# Nanobody changes against a probable phosphoglycerate mutase

This site on a probable phosphoglycerate mutase from Agromyces posed a problem of mixed chemistry. A binder had to cover aromatic and aliphatic side chains without depriving nearby polar groups of hydrogen bond partners. Every structure and binding outcome described here was computed, not measured.

Target sequence: MRLVRHGQTDWNAQGLIQGRQDIPLNDVGREQASEAAGRLVGLRYSAVVSSPLSRAAETARIIAAELGLASVEFEADLVEQELGAAEGTPWAELAEAFPGGAIPGIEPHARLIERAAAALERIGRLHDPGNVVVVSHGALINAITAHAARTRDQRPGPVANGSISEIEVLDGRIELVPELIAGSS

Starting nanobody (VHH): DVQLVESGGGSVQAGGSLRLSCAASGRTSGLYVMAWFRQAPGKEREFVVAIDRSSGITSYADSVKGRFTISVDNAKDTVYLQMNSLKPEDTAVYYCAASLSVLFFPGNMDYWGLGTQVTVSS

Predicted starting complex, target first:
């Protein structure tokens, strides 16, 4: 599986928390989606599966078109972490905006991992033995790739807009695929 | 797991400077936010500063703006807190913290250091 973070939105550029808010791609984001499609060339893909949020859906449609795939499939459990009352707040202003530190409606990190893992397992089973492109969001991809990482040597970098992370889904396990598997310890 | 180890604490006269370090080790992948908190005797733990490692955006408590600067060395998984123009009110135990999410409130932190003492004498 290839995990792609959606392209940039205006809220990314402004440092605003998005969560479940349905913010569209900007022009930079559409360019990033096309660049991500160029980096996916060289494999055959059976599907592009996306979060239904418009920034992910548009990223996925650009990728699918450039890879020669007819359509995008949608998976509701690929939506970004719900960030509740913090959505729309500049990240740099969170301490001022919530001086007591309580933010109603935050999705727990463990719940985010659980639904992401279950979704990726379903997608893996439906499209086995094919390769799949999965388009989702920064917090979801960071959470699942960190959960799957074995060692620091196999860690993903920061999850940037249009970034690609490779994972395998094997017998209900999700594993991060490094460019080279380090020798055994 | 992740271990956070603070260093650089100590005693300084008012108006002086200190530089704190926090070295992260272990499974440091997915550490999204790194932050400093402090707790003075008899007070609750309070936010000092955070950095989003993906974007480089920083957030400072009003009480430290213009005096404190956070920086990161991603190659060493280490964050620094440069503290200038120190005041007696800055006397506290300083804790490094890290989160797997974009949020930096105490309830959002997945990992905490043991803390380092900073004492500012008048």
């Amino acid at each position: 599986m290839r995990l792609v973070r959606h392209g940039q939105t205006d809220w990314n550029a402004q440092g605003l928390i998005q969560g479940r808010q349905d913010i569209p791609l900007n022009d930079v984001g559409r360019e990033q989606a096309s660049e991500a499609a160029g980096r996916l060339v060289g494999l055959r893909y059976s599907a592009v599966v996306s979060s239904p949020l418009s920034r992910a859906a548009e990223t996925a449609r650009i990728i699918a078109a450039e890879l020669g795939l007819a359509s995008v499939e949608f998976e509701a459990d690929l939506v970004e972490q719900e960030l509740g009352a913090a959505e729309g707040t500049p990240w740099a202003e969170l301490a001022e905006a919530f001086p007591g530190g309580a933010i109603p409606g935050i999705e727990p990190h463990a719940r985010l991992i659980e639904r992401a893992a279950a979704a990726l397992e379903r997608i893996g089973r439906l499209h086995d033995p094919g390769n799949v492109v999965v388009v989702s969001h920064g917090a979801l991809i960071n959470a699942i790739t960190a959960h799957a990482a074995r060692t620091r040597d196999q860690r993903p970098g920061p999850v940037a807009n249009g970034s690609i992370s490779e994972i395998e889904v094997l017998d209900g396990r999700i594993e991060l695929v490094p460019e080279l598997i380090a020798g055994s310890s | 797991d992740v271990q956070l180890v603070e260093s650089g604490g100590g005693s300084v006269q008012a108006g002086g400077s200190l530089r704190l370090s926090c070295a992260a080790s272990g499974r440091t992948s997915g550490l999204y936010v790194m932050a400093w908190f402090r707790q003075a005797p008899g007070k609750e733990r309070e936010f000092v500063v955070a950095i989003d490692r993906s974007s480089g955006i920083t957030s400072y408590a009003d009480s430290v703006k213009g005096r404190f600067t956070i920086s990161v060395d991603n190659a060493k998984d280490t964050v620094y807190l440069q503290m200038n123009s120190l005041k007696p009110e800055d006397t506290a135990v300083y804790y490094c913290a890290a989160s797997l999410s974009v949020l930096f409130f105490p309830g959002n932190m997945d990992y905490w250091g043991l803390g380092t003492q900073v004492t500012v004498s008048s």

Numbering runs sequentially along each chain, without an antibody scheme. Each step was compared with the parent sequence, the best design up to that point.

## Step 1: glycine in place of Ser29

The binder was altered by putting glycine in place of Ser29, a CDR1 residue that lay against the target's Arg155 and Pro156. Its predicted grip was thereby greatly tightened, and the change was kept.

Gly29 only grazed the target's Ala146 and Pro156, so new contacts did not explain the gain. Glycine's backbone freedom may have let the loop settle more comfortably.

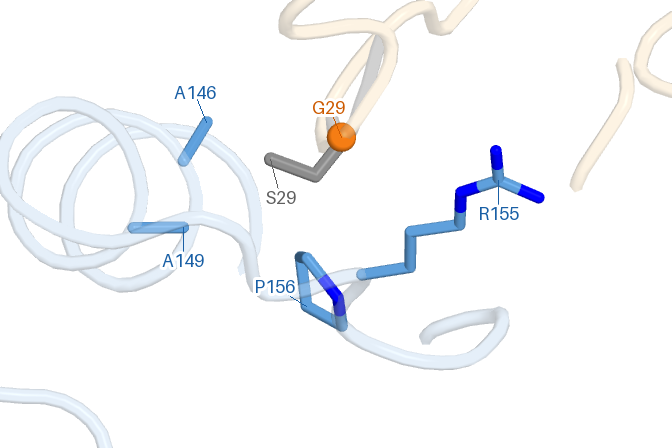
Glycine in place of Ser29 near Ala146, Arg155 and Pro156, with the old side chain gray, the new residue orange and target residues blue. Each close-up shows one of several predicted models, with close polar atoms joined by dashes; the text goes by what most predictions agree on, which may be fewer bonds.

## Step 2: aspartate in place of Leu100

Leu100 in CDR3 made a backbone hydrogen bond to the target's His109. Introducing aspartate in its place gave a steep decline in predicted binding, and leucine stayed.

Asp100 hardly reached His109, and the binder's Tyr32, Phe47 and Ser54 also lost contacts. A carboxylate is costly to shield from water, which may have unsettled the loop.

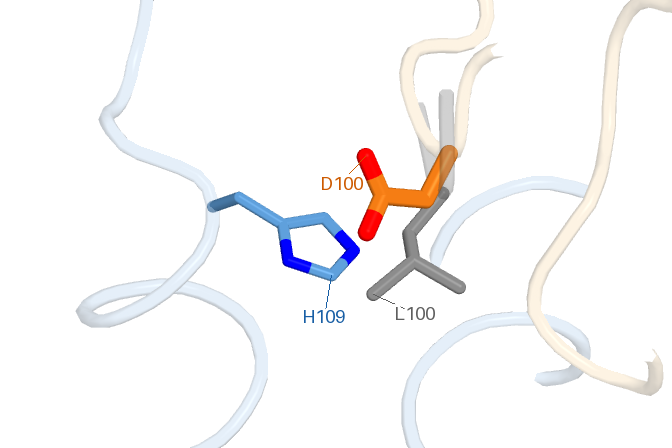
Aspartate in place of Leu100, beside the target's His109.

## Step 3: threonine in place of Ser59, leucine in place of Phe104

Ser59 in CDR2 hydrogen-bonded to the backbone of the target's Ala92, while Phe104 in CDR3 covered its Trp91, Leu94 and Ala95. Applied together, threonine at 59 and leucine at 104 were predicted to be highly detrimental to binding. Both were dropped.

The complex could not be modelled reliably. Crowding by threonine or loss of the aromatic ring could each have been responsible.

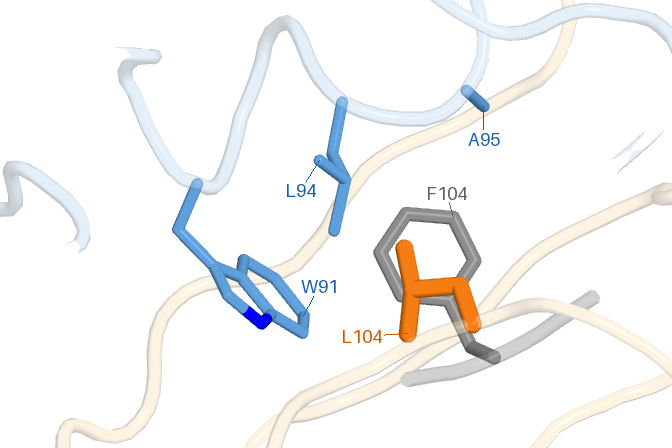
Leucine in place of Phe104, with the target's Trp91, Leu94 and Ala95.

## Step 4: tyrosine in place of Asp52

Tyrosine was put in place of Asp52, which rested against the target's Trp91 from CDR2. The modelled grip loosened sharply, and the parent sequence stood.

Tyr52 still touched Trp91, but the binder's Phe105 lost the target's Ile103. The ring may have been too bulky, or the aspartate may have helped shape CDR2.

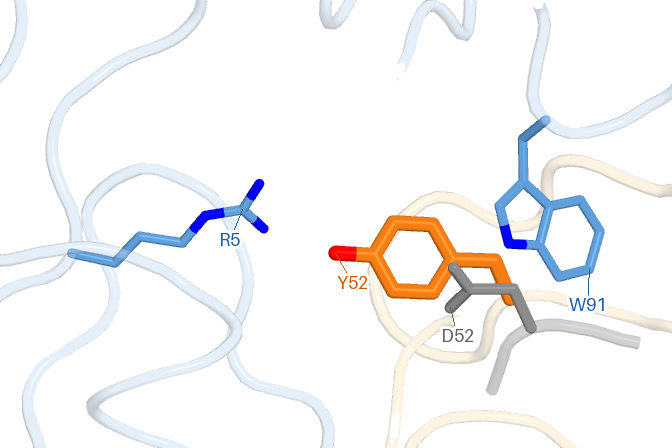
Tyrosine in place of Asp52, with the target's Arg5 and Trp91.

## Step 5: tryptophan in place of Tyr32, isoleucine in place of Val102

Tyr32 in CDR1 contacted the target's Ala139 and Asn142. Val102 in CDR3 touched the target's Leu83 and made a backbone hydrogen bond to its Trp91. Introducing tryptophan and isoleucine, respectively, brought an improvement in predicted binding, and both entered the parent sequence.

Each kept those contacts, with Trp32 adding the target's Gly138 and Ile102 its Ile17. Larger hydrophobic side chains probably filled spare room, though this step could not divide the credit.

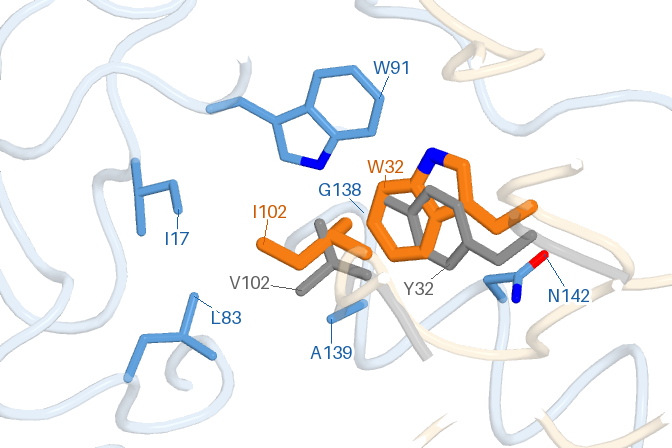
Tryptophan in place of Tyr32 and isoleucine in place of Val102, with the target's Ile17, Leu83, Trp91, Gly138, Ala139 and Asn142.

## Step 6: histidine in place of Trp32, tryptophan in place of Thr58

Trp32 spanned the target's Gly138, Ala139 and Asn142, whereas Thr58 in CDR2 only brushed its Trp91 and Ala92. Histidine at 32 with tryptophan at 58 was predicted to be very harmful to binding, and neither was kept.

His32 scarcely met Asn142, Trp58 remained peripheral, and the binder's Leu100 lost a backbone hydrogen bond to Asn142. The smaller ring at 32 was a plausible cause, but Trp58 could not be excluded.

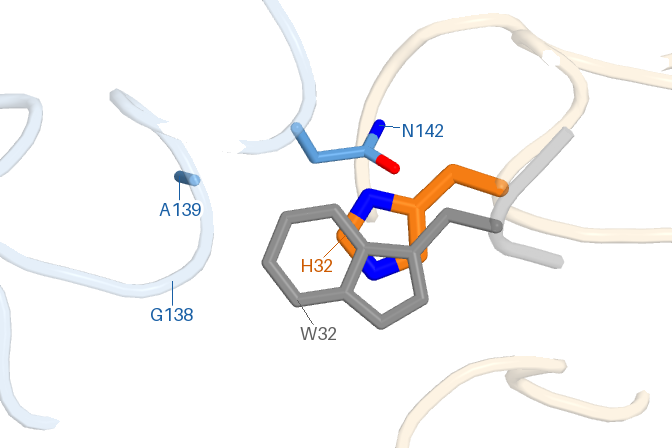
Histidine in place of Trp32, with the target's Gly138, Ala139 and Asn142.

## Step 7: serine in place of Thr28

The binder received serine in place of Thr28, a CDR1 residue hydrogen-bonded to the target's Arg155. Its predicted grip stayed about as it was, and the parent sequence was retained.

Ser28 lost the bond, while the binder's Asn74 gained contact with the target's Pro158. The bond was probably worth little, as is common where water competes.

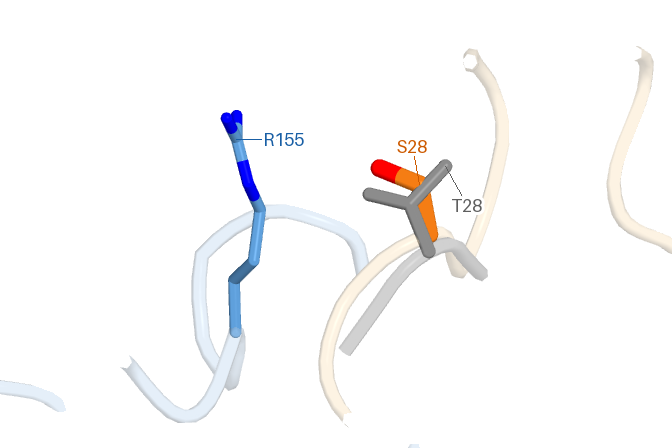
Serine in place of Thr28, beside the target's Arg155.

## Step 8: alanine in place of Val33

Val33 in CDR1 sat against the target's Trp91. Introducing alanine in its place produced no clear shift in predicted binding, so valine stayed.

Ala33 made only glancing contact with Trp91. Other binder residues surrounded that ring, which may have made valine's contribution dispensable.

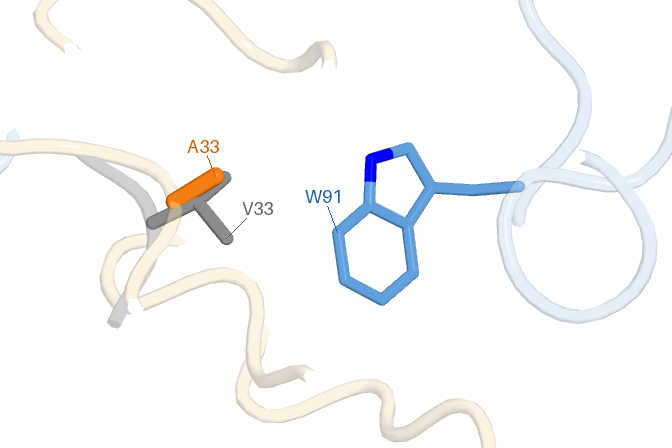
Alanine in place of Val33, beside the target's Trp91.

## Step 9: phenylalanine in place of Gly30

Gly30 in CDR1 made a backbone hydrogen bond to the target's Asn142. Applied to this binder, phenylalanine in its place was predicted to be beneficial for binding, and it was carried forward.

Phe30 kept the bond and laid its ring against the target's Thr145, Ala146, Ala149, Arg155 and Leu176. Covering this largely nonpolar surface apparently outweighed the loss of a salt bridge between the binder's Asp77 and the target's Arg155.

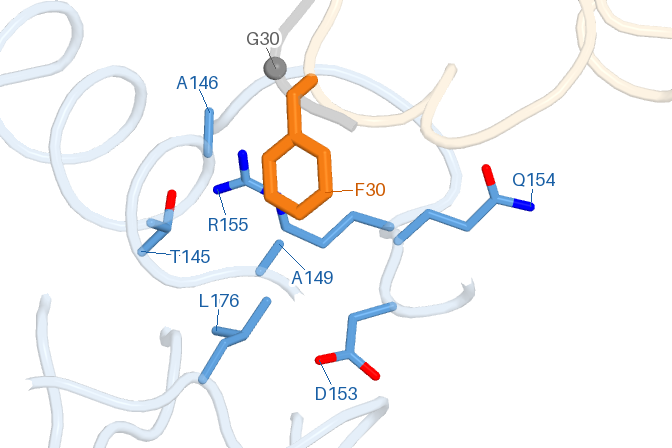
Phenylalanine in place of Gly30, with the target's Thr145, Ala146, Ala149, Arg155 and Leu176.

## Step 10: leucine in place of Trp32

Leucine was put in place of Trp32, which by now touched the target's Gly138, Ala139, Asn142, Pro158 and Val159. The computed grip loosened, and tryptophan stayed.

Leu32 retained only Asn142. This lone change suggested that hydrophobicity was insufficient here without the breadth of the indole ring.

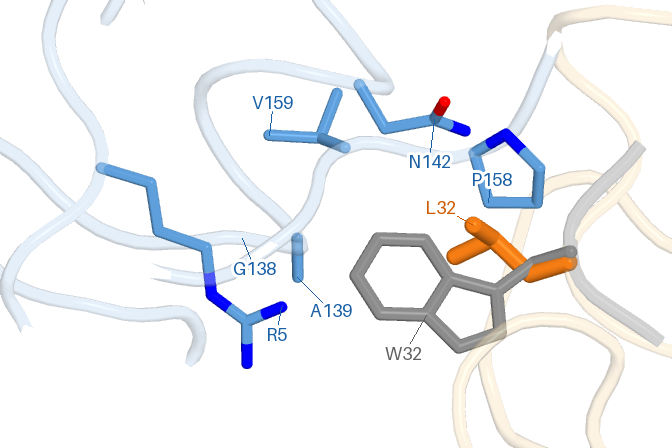
Leucine in place of Trp32, with the target's Gly138, Ala139, Asn142, Pro158 and Val159.

## Step 11: histidine in place of Asp52

Asp52 still adjoined the target's Trp91. Introducing histidine in its place gave a decline in predicted binding, and the change was discarded.

His52 kept that contact, but the binder's Ser54 lost its hydrogen bond to the backbone of the target's Val159. As with tyrosine, a ring seemed to suit CDR2 less well than a compact carboxylate.

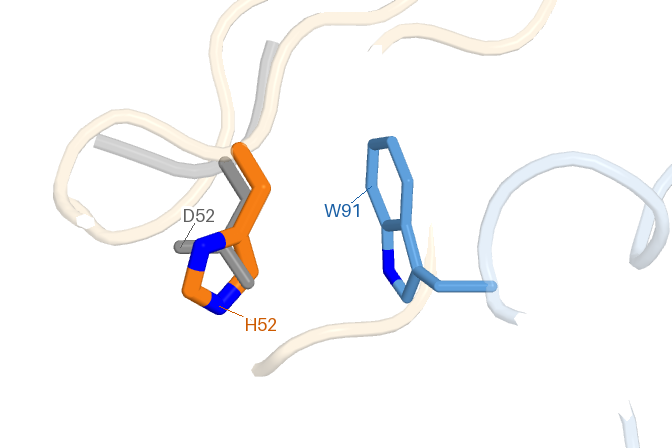
Histidine in place of Asp52, beside the target's Trp91.

## Step 12: phenylalanine in place of Ser59

Ser59 touched the target's Ala92 and hydrogen-bonded to its backbone. Phenylalanine in its place was predicted to be strongly detrimental to binding, and serine stayed.

Phe59 reached the target's Gly15, Trp91 and Ala92 but could not make the bond, and the binder's Phe30, Phe47 and Ala50 lost contacts. The ring probably pushed the binder out of position.

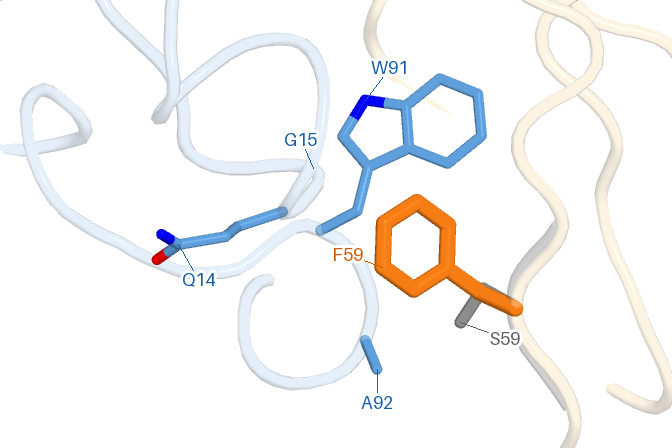
Phenylalanine in place of Ser59 near the target's Gly15, Trp91 and Ala92, with the old binder laid onto the new pose.

## Step 13: tryptophan in place of Ser59, valine in place of Ile102

The binder was altered by putting tryptophan in place of Ser59, partner of the target's Ala92, and valine in place of Ile102, which touched the target's Ile17 and Trp91. Its predicted grip was greatly loosened, and both changes were dropped.

No dependable binding arrangement emerged. Tryptophan was the likelier cause, since earlier parent sequences had accommodated Val102, but it was not tested alone.

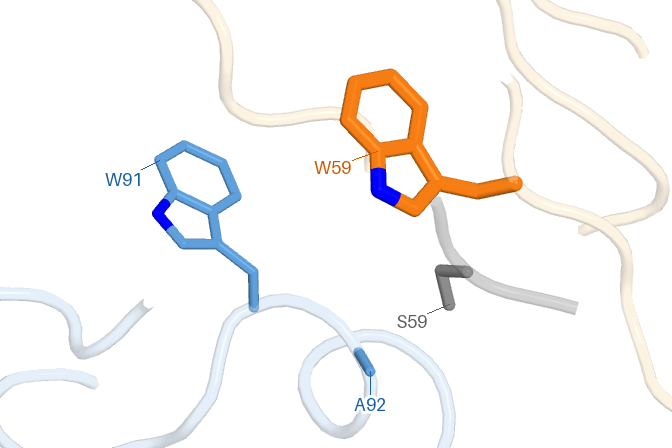
Tryptophan in place of Ser59, with the target's Trp91 and Ala92.

## Step 14: glutamine in place of Phe105

Phe105 in CDR3 nestled among the target's Leu94, Phe98, Gly101 and Ile103. Introducing glutamine in its place lowered predicted binding, so phenylalanine stayed.

Gln105 kept Gly101 and Ile103 but lost Leu94 and Phe98. A polar amide was probably a poor cover for this greasy patch.

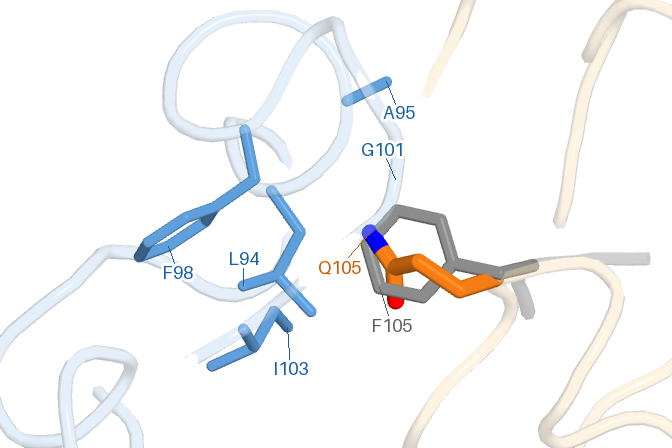
Glutamine in place of Phe105, with the target's Leu94, Phe98, Gly101 and Ile103.

## Step 15: methionine in place of Val33

Val33 remained against the target's Trp91. Methionine in its place was predicted to be severely detrimental to binding and was not kept.

Met33 also touched Trp91, and the contacts offered little explanation. Since alanine had been tolerated, the position may have lacked room for a longer side chain.

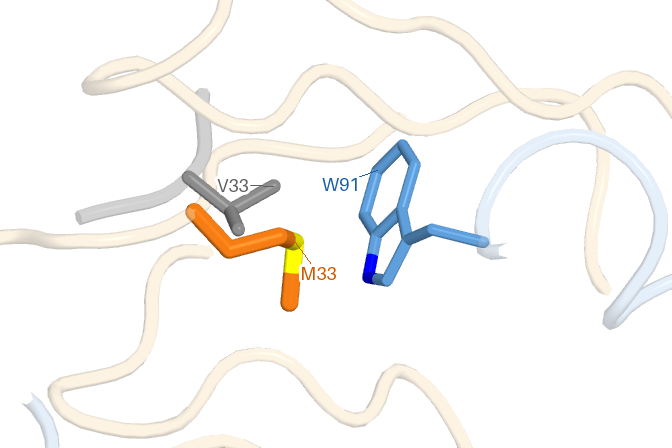
Methionine in place of Val33, beside the target's Trp91.

## Step 16: tyrosine in place of Leu103

Tyrosine was put in place of the binder's Leu103, which contacted the target's Ile103 and Ile106 from CDR3. The predicted grip weakened, and leucine stayed.

Tyr103 kept Ile106 and gained a hydrogen bond to the target's Gln81, but lost the target's Ile103. The new bond apparently did not repay the poorer aliphatic fit.

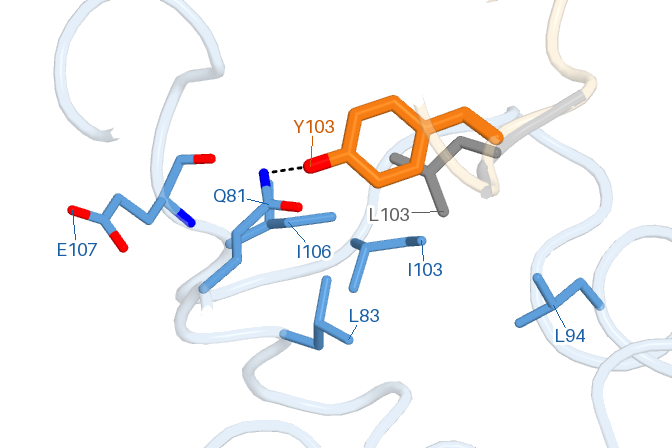
Tyrosine in place of Leu103, with the target's Gln81, Ile103 and Ile106.

## The resulting design

The best design came from step 9 and carried Gly29, Phe30, Trp32 and Ile102. It was predicted to bind far better than the starting nanobody, with a confidently modelled interface.

Final sequence: DVQLVESGGGSVQAGGSLRLSCAASGRTGFLWVMAWFRQAPGKEREFVVAIDRSSGITSYADSVKGRFTISVDNAKDTVYLQMNSLKPEDTAVYYCAASLSILFFPGNMDYWGLGTQVTVSS

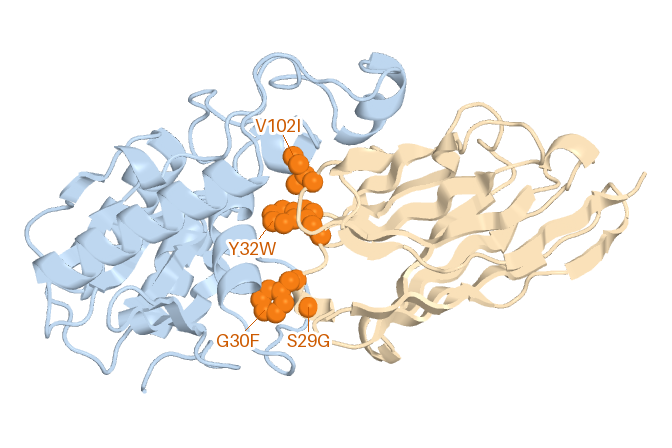
The whole final complex, with the target pale blue, the binder pale orange and side chains that differ from the start as orange spheres.

## What the predictions favored

In CDR1, the predictions favored glycine at 29 followed by broad aromatics: Phe30 over the target's Thr145, Ala146 and Ala149, and Trp32 between its Ala139 and Pro158. In CDR3, they favored hydrophobic side chains, with Leu103 and Phe105 on the patch around the target's Ile103. Ile102 and Phe104 flanked the target's Trp91, although neither was tested alone. Backbone hydrogen bonds from binder positions 30 and 100 to the target's Asn142, and from 102 to its Trp91, accompanied this packing.

Elsewhere around the target's Trp91 and Ala92, compact binder residues fared best: valine or alanine at 33, aspartate at 52 and serine at 59. The predictions argued against added bulk at those positions, a smaller side chain at 32, a carboxylate at 100, and polar groups at 103 or 105.